FlbY minibinder: what each edit did at the interface

The target is the flagellar basal-body protein FlbY from Alphaproteobacteria; the sequence used may be a single domain of it: MNAASNAANNASNRVKDLIVITGRLADLLTRENRALREHRTPDVTALLEEKNTLSRVYESRVHRLSKISEKPQIMTQVNADLRERLRNLGEKVNGLMEDNAKLLKSAIEANRRVVEAIAEAVKSGQPGPGTYSANGSVDAGGNTAASQTTPISVNRSL
The starting design is a 63-residue minibinder: EEEEEDDDGDDDDDEIKEFIFQIIVELVFFKFWRAAARGDDDGDGVIERARRLLRKLRRHLFK

Predicted complex (target, then binder):
């Protein structure tokens, strides 16, 4: 009935919203981190659209709650169990984010080394007497395409 | 001998400050996480810069 009670209800709803979104992001990051550890690149790619969407919503919700937190007295009226749940989920997501950043860096570096090795093999004209040249497509690589980019090399299935 | 504090008058302030600080941690960590995940150069250690910022903010909030 009074403005203080409405502000506390609004803050509680914002905390509940963030708990839901943080939980969804944690679940997605757990799946992505597992796929990265197992080198399942198609599964990582398949998660990108949802990851971007959840990331934008998460950022928006955290920012909104941070504005409310400029009035700490309102936060004292949010149920303590909700505050504890959000803290626990936030810590969990921060750890998953740290793992995710490390795993992505390793995957990017590994991919770069593969691309460099393929580019060097293309420049020498022969990758060696392995069965690799049995794919044939690399040999037909147009001079310009082979020297500019690696999509032809990346396009073969491994 | 630990009588325990049943209720500490300062609980409210410190607990609420910790909760608010955690909200700020999430916001800051998200921004640095996005930069690192994009493969942006982290010549200065993006995560370490985030920790340094958070230590300064914690000191400010808990004065």
């Amino acid at each position: 009935m009074n403005a203080a009670s409405n502000a506390a209800n609004n803050a509680s709803n914002r905390v509940k919203d963030l708990i839901v979104i943080t939980g969804r992001l944690a679940d997605l990051l757990t799946r992505e981190n597992r796929a990265l550890r197992e080198h399942r690149t198609p599964d990582v790619t398949a998660l990108l659209e949802e990851k971007n969407t959840l990331s934008r919503v998460y950022e928006s919700r955290v920012h909104r709650l941070s504005k409310i937190s400029e009035k700490p007295q309102i936060m004292t009226q949010v149920n303590a169990d909700l505050r504890e749940r959000l803290r626990n989920l936030g810590e969990k997501v921060n750890g998953l984010m740290e793992d995710n950043a490390k795993l992505l860096k390793s995957a990017i570096e590994a991919n770069r080394r593969v691309v460099e090795a393929i580019a060097e093999a293309v420049k020498s004209g022969q990758p060696g007497p392995g069965t690799y040249s049995a794919n044939g497509s690399v040999d037909a690589g147009g001079n310009t395409a082979a020297s500019q980019t690696t999509p032809i090399s990346v396009n073969r299935s491994l | 001998e630990e009588e325990e504090e049943d209720d500490d008058g300062d609980d409210d302030d410190d607990e609420i400050k910790e909760f608010i600080f955690q909200i700020i941690v999430e916001l800051v960590f998200f921004k640095f996480w996005r930069a690192a995940a994009r493969g942006d150069d982290d010549g200065d250690g993006v995560i370490e810069r985030a920790r340094r910022l958070l230590r300064k903010l914690r000191r400010h909030l808990f004065k």
Models generated every interface described here and the binding was scored from them, so structures and outcomes alike are predictions, not measurements.

Step 1 made two edits to the parent, the best design so far, which at this point was the starting design. Both sit on the binder's long first helix. E18Y replaced a glutamate that only grazed the target's Arg87, and F19D replaced a phenylalanine packed against the target's Met75, Arg83 and Leu86. The variant scored far below the parent, which stayed in place. No reliable interface was modelled, so there are no new contacts to read. An acidic side chain is probably a poor substitute for an aromatic one beside Met75 and Leu86, but the two edits were not separated.

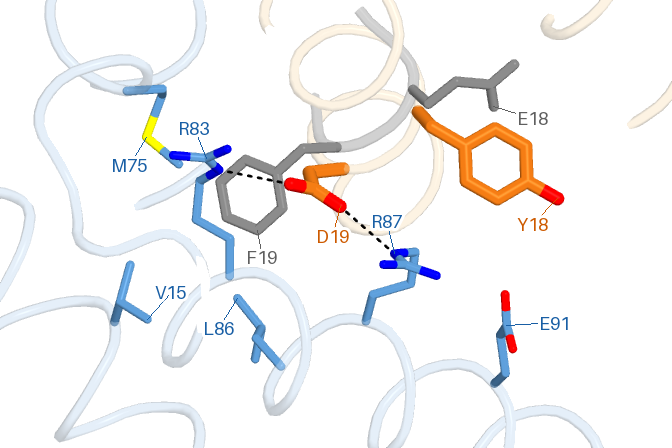
Close-up of E18Y and F19D, with the old side chains in gray, the new ones in orange and target residues including Met75, Arg83, Leu86 and Arg87 in blue. These views use one predicted model apiece and draw its polar contacts as dashes; only those that persist from model to model count as bonds in the text.

Step 2 was a single edit, F29M, further along the same helix. The phenylalanine had packed on the target's Asn94 and Met97. With methionine there, the design scored above the parent and became the new parent. The modelled methionine kept its contact with Asn94, while the one with Met97 was no longer listed. A slimmer, flexible nonpolar side chain may simply fit this spot better, though the contact list alone does not show why.

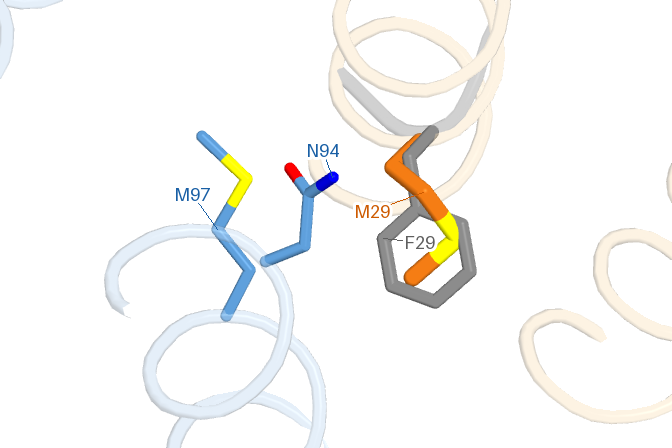
Close-up of F29M beside the target's Asn94 and Met97.

Step 3 returned to position 19 with F19Y. The parent's phenylalanine still lay against Met75, Arg83 and Leu86 of the target. The tyrosine variant scored far below the parent and was dropped. Its modelled contacts were the same three residues, so they do not explain the fall. The likeliest difference is the added hydroxyl, a polar group placed in a largely nonpolar patch.

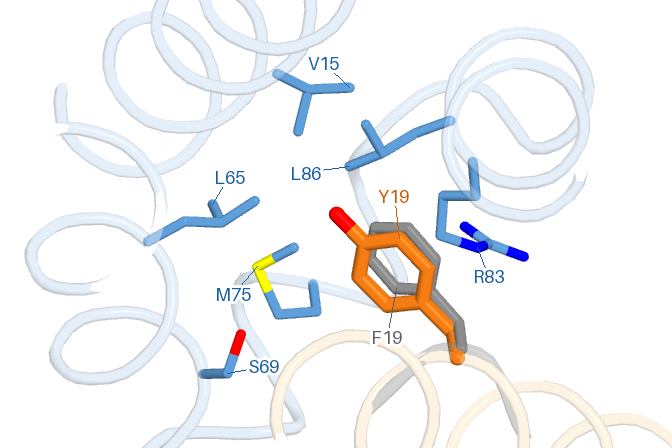
Close-up of F19Y with the target's Met75, Arg83, Leu86 and neighboring residues.

Step 4 combined E26L and F30I. Glu26 had hydrogen-bonded to the target's Tyr58 and packed on Val62 and Gly90; Phe30 had packed on Ser55, Tyr58 and Glu59. The pair scored level with the parent, which was kept. Leu26 lost the hydrogen bond but touched Leu86 as well as Val62 and Gly90, and Ile30 met Tyr58, Glu59 and Met97. Nearby, the binder's Lys31 formed a salt bridge with the target's Glu59, Trp33 reached Asn100 and Arg34 reached Ser55. Nonpolar contact may have made up for the lost polar one.

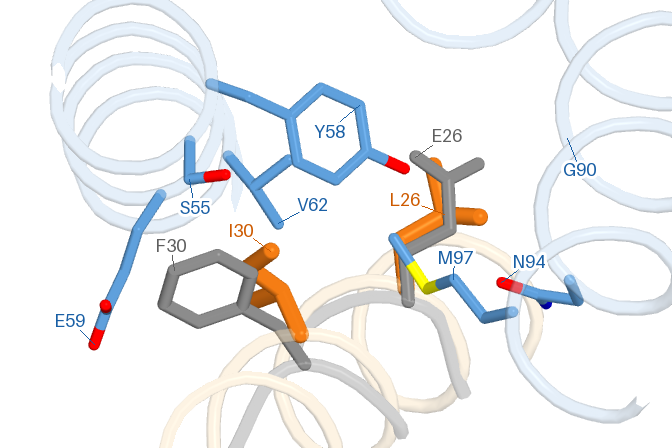
Close-up of E26L and F30I with target residues including Tyr58, Glu59, Val62, Gly90 and Met97.

Step 5 paired V25Q with W33L. Val25 had only skimmed the target's Asn94. Trp33 did much more, packing on Leu29, Lys51 and Met97 and hydrogen-bonding to Asn100. This variant scored far below the parent and went no further. The model gave no dependable pose. Leucine is smaller than tryptophan and its side chain cannot hydrogen-bond, which probably hurt, but the share owed to V25Q is unknown.

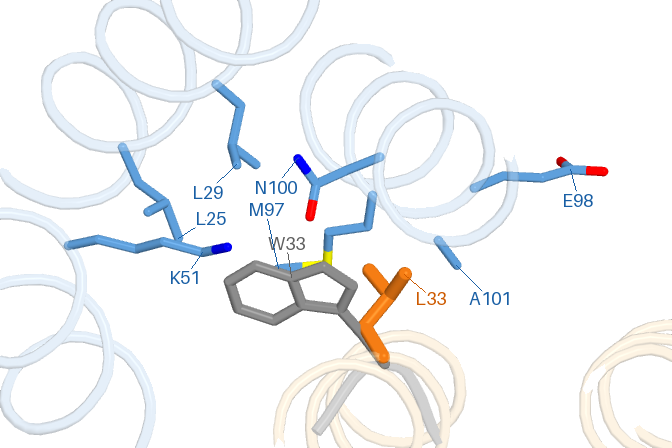
Close-up of W33L, laid onto the earlier design's pose, with target residues including Leu29, Lys51, Met97 and Asn100.

Step 6 put F19Y together with G43M. Phe19 made its usual contacts with Met75, Arg83 and Leu86, while Gly43, at the start of the binder's second helix, hardly met the target's Lys105. Far below the parent is where the pair scored, again without a trustworthy pose, and the parent stood. F19Y had already done this badly alone, so the result says little about methionine at 43.

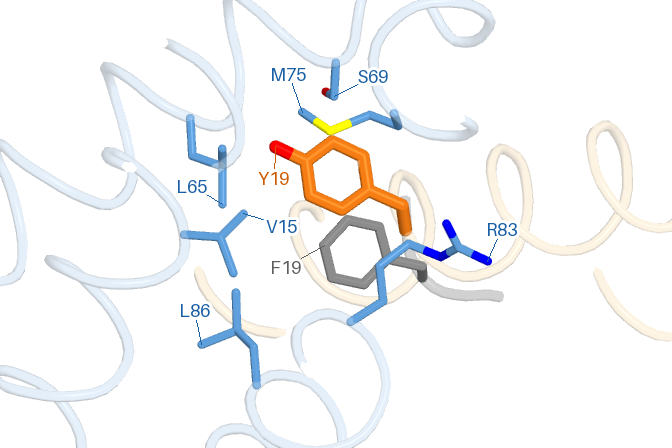
Close-up of F19Y, laid onto the earlier design's pose, with the target's Met75, Arg83, Leu86 and neighboring residues.

Step 7 was Q22S, on the first helix, where the glutamine had packed on the target's Arg87. The variant scored level with the parent and was not carried forward. The shorter serine only grazed Arg87, but the binder's Phe19 now packed on that residue, which may have offset the loss.

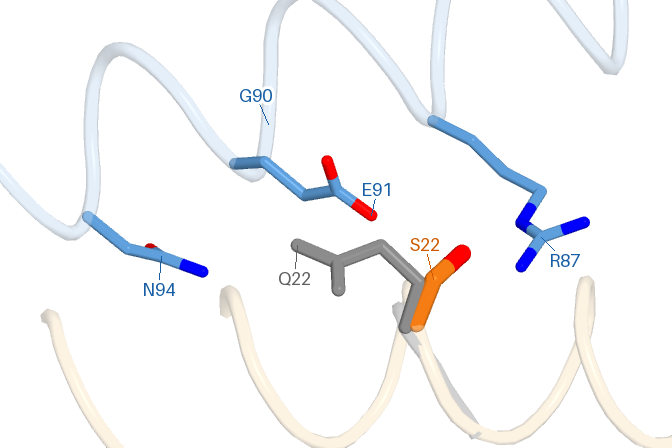
Close-up of Q22S with the target's Arg87, Gly90, Glu91 and Asn94.

Step 8 made two edits in the second helix, G43P and R51K. Gly43 had little contact with the target's Lys105, and Arg51 held a salt bridge with Glu98. Together they scored above the parent, and the double variant took its place. Pro43 packed on Ala101 and Lys105, and the binder's Lys51 kept the salt bridge with Glu98. Proline offers more nonpolar surface than glycine, which has no side chain to pack, so it is a plausible source of the gain, but neither edit was scored alone.

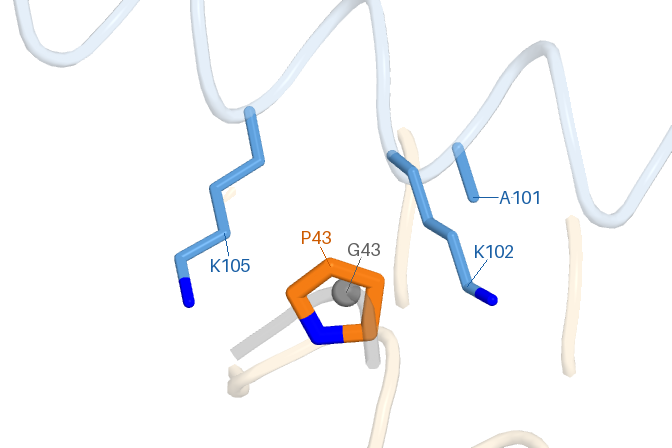
Close-up of G43P with the target's Ala101, Lys102 and Lys105.

Step 9 joined F19Y to E26R. In the parent, Phe19 packed on Met75, Arg83, Leu86 and Arg87, and Glu26 hydrogen-bonded to Tyr58 while packing on Val62 and Gly90. The variant scored far below the parent, which remained, and its pose could not be trusted. Tyrosine at 19 is enough to account for a fall of this size, so the effect of reversing the charge at 26 stays open.

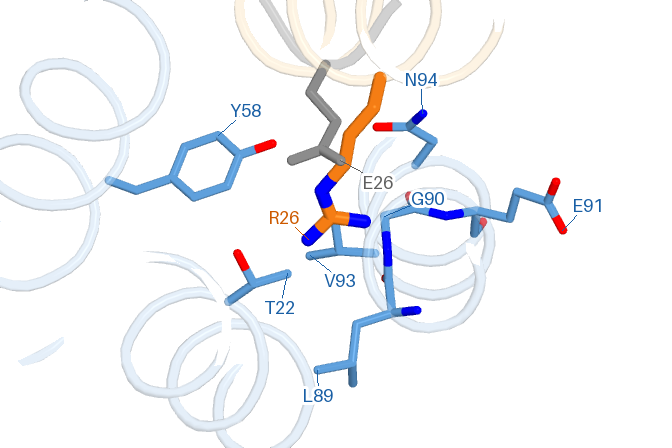
Close-up of E26R, laid onto the earlier design's pose, with target residues including Tyr58, Gly90 and Asn94.

Step 10 edited two neighbors on the first helix, F30I and K31R. Phe30 packed on the target's Ser55, Tyr58 and Glu59; Lys31 had no steady contact. The pair scored above the parent and replaced it. Ile30 kept all three contacts, and Arg31 packed on Glu59 and formed a salt bridge with it. The binder's Arg34 now packed on Ser55 and Arg56, and its Asp44 on Lys105. The new pairing of opposite charges at Glu59 is a likely contributor, though the two edits were not split.

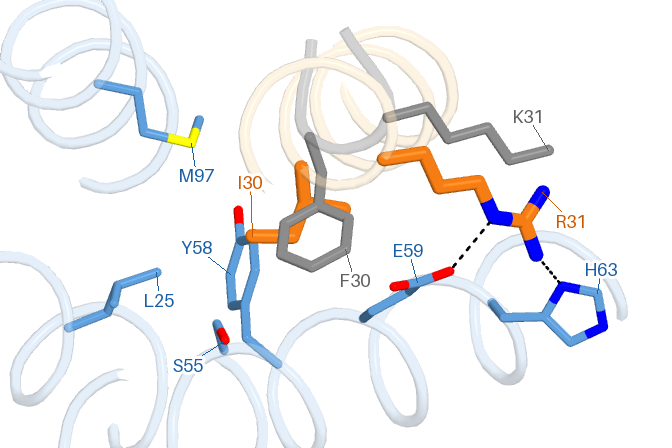
Close-up of F30I and K31R with target residues including Ser55, Tyr58, Glu59 and Met97.

Step 11 was I24Y, at a first-helix position with no steady contact to the target. It scored level with the parent, which was retained. The tyrosine did pack on the target's Ser66, but one added contact at the margin was apparently worth little.

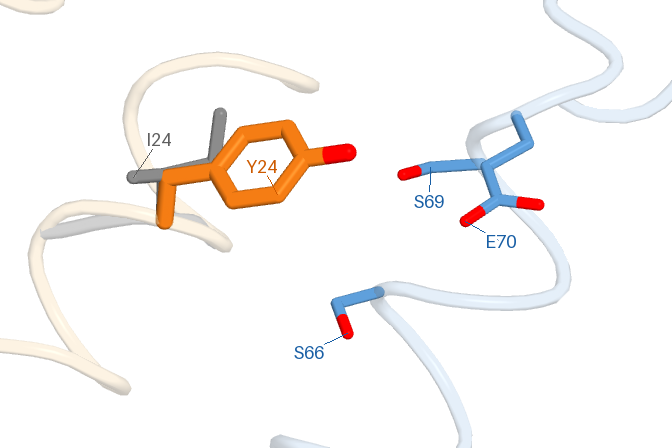
Close-up of I24Y with the target's Ser66, Ser69 and Glu70.

Step 12 combined I23L, on the first helix, with I47V, on the second. Ile23 packed on the target's Leu65 and Ser66, and Ile47 on Glu98. The variant scored far below the parent and was set aside. Both new side chains kept the contacts of the old ones, so the contacts do not explain the drop, nor can it be assigned to either edit.

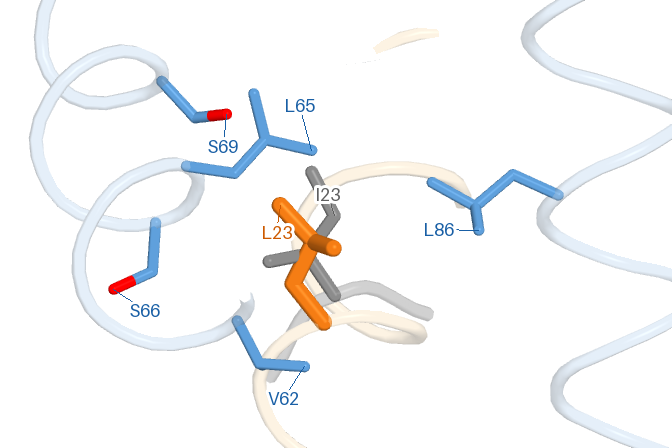
Close-up of I23L with target residues including Val62, Leu65, Ser66 and Leu86.

Step 13 carried V25A and R31H. Val25 barely met the target's Asn94, whereas Arg31 packed on Glu59 and held a salt bridge with it. The result scored far below the parent, so the parent stayed. Ala25 still just brushed Asn94, and His31 made a hydrogen bond to Glu59 in place of the salt bridge. The binder's Glu18 and Gln22 picked up contacts with Arg87, Gly90 and Glu91, while Asp44 let go of Lys105. Histidine carries a full positive charge less readily than arginine, which may matter beside Glu59, but V25A could also have contributed.

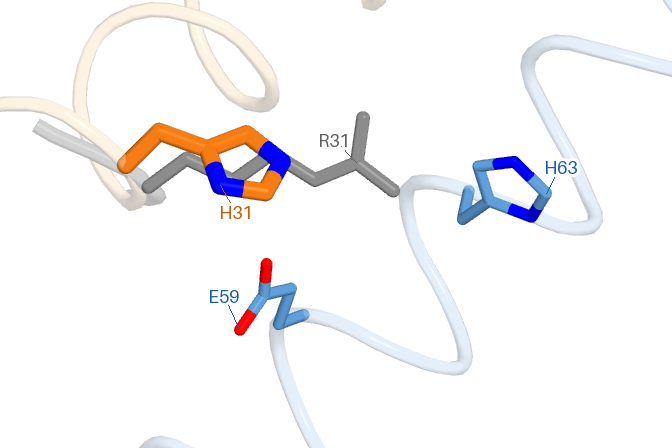
Close-up of R31H with the target's Glu59 and His63.

Step 14 was A37S, near the end of the first helix, where the alanine lightly touched the target's Lys51 and Leu104. It scored below the parent and was not kept. Ser37 stayed at the margin, brushing Asn100 as well, and the binder's Ile47 shifted its packing from Glu98 to Ala101. A small nonpolar side chain may suit this spot better than a polar one, though the contacts give only weak support.

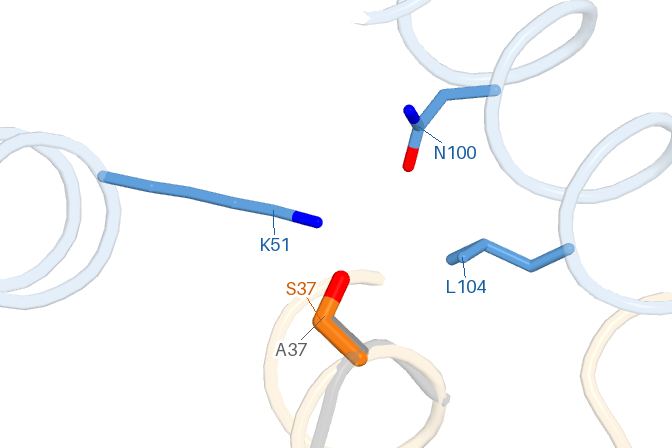
Close-up of A37S with the target's Lys51, Asn100 and Leu104.

Step 15 brought D7G, in the binder's leading loop and away from the target, together with I47M, where the isoleucine had packed on Glu98. The pair scored level with the parent, and the parent was kept. Gly7 still touched nothing steadily. Met47 lightly met Met97 and Ala101 instead of Glu98, and the binder's Asp44 packed on Lys102. One nonpolar side chain in place of another at 47 seems to have changed little overall.

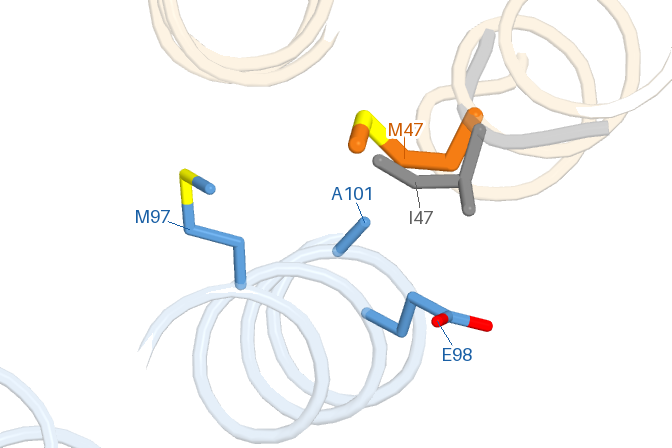
Close-up of I47M with the target's Met97, Glu98 and Ala101.

Step 16 paired I16M with E26D, both on the first helix. Ile16 packed on the target's Met75, Thr76 and Arg83, and Glu26 on Val62 and Gly90. Once more the score was level with the parent, which did not change. Met16 kept all three contacts, and Asp26 swapped its packing for a hydrogen bond to Asn94. Both edits preserved the general character of the side chain, which may be why so little moved.

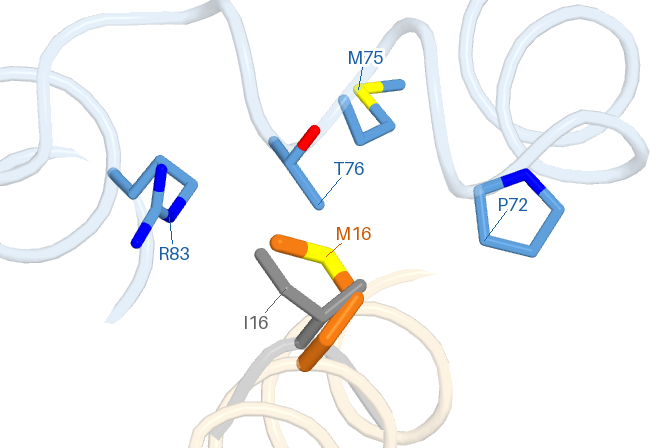
Close-up of I16M with the target's Pro72, Met75, Thr76 and Arg83.

Step 17 was R34N. The arginine had hydrogen-bonded to the target's Ser55, packed on Ser55 and Arg56, and formed a salt bridge with Glu59. The variant scored far below the parent and was rejected. Asn34 kept only a hydrogen bond to Glu59, and the binder's Ile16 lost Met75. Asparagine is shorter and uncharged, so it cannot replace the salt bridge, a likely reason for the fall.

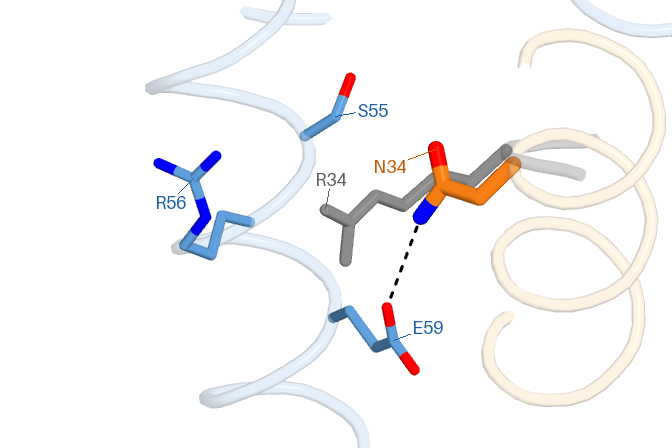
Close-up of R34N with the target's Ser55, Arg56 and Glu59.

The best design overall was therefore the parent set in step 10, carrying F29M, G43P, R51K, F30I and K31R. It scored far above the starting design: EEEEEDDDGDDDDDEIKEFIFQIIVELVMIRFWRAAARGDDDPDGVIERAKRLLRKLRRHLFK

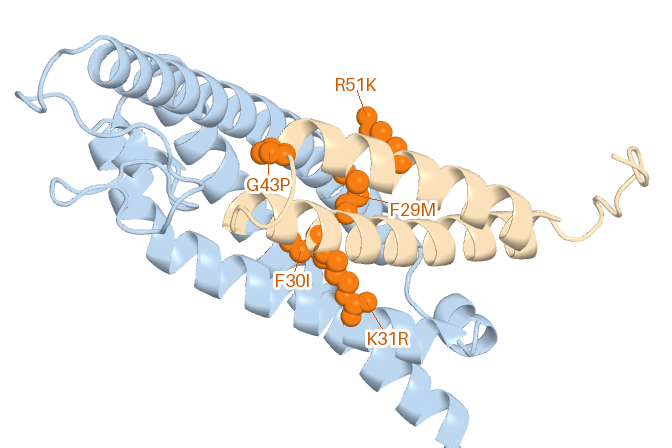
The whole final complex, with the target in pale blue, the binder in pale orange and the side chains that differ from the start as orange spheres.

What the predictions favor against this target is a long first helix that carries most of the interface, with a second helix adding contacts at one end. Position 19 wants phenylalanine beside Met75, Arg83 and Leu86; tyrosine alone was costly, and aspartate fared no better in a pair. Position 29 favors methionine over phenylalanine. Position 34 wants arginine, which reaches Ser55, Arg56 and Glu59, and position 37 prefers alanine to serine. Tryptophan at 33, isoleucine at 23, and isoleucine with arginine at 30 and 31 also look worth keeping, but those lessons rest on paired edits. So does the case for proline at 43 with lysine at 51, where the positive charge faces Glu98. Positions 22 and 24 tolerated the single changes tried. The things to avoid are polar or acidic groups at 19, and the loss of positive charge at 34 and probably at 31, where the target presents Glu59.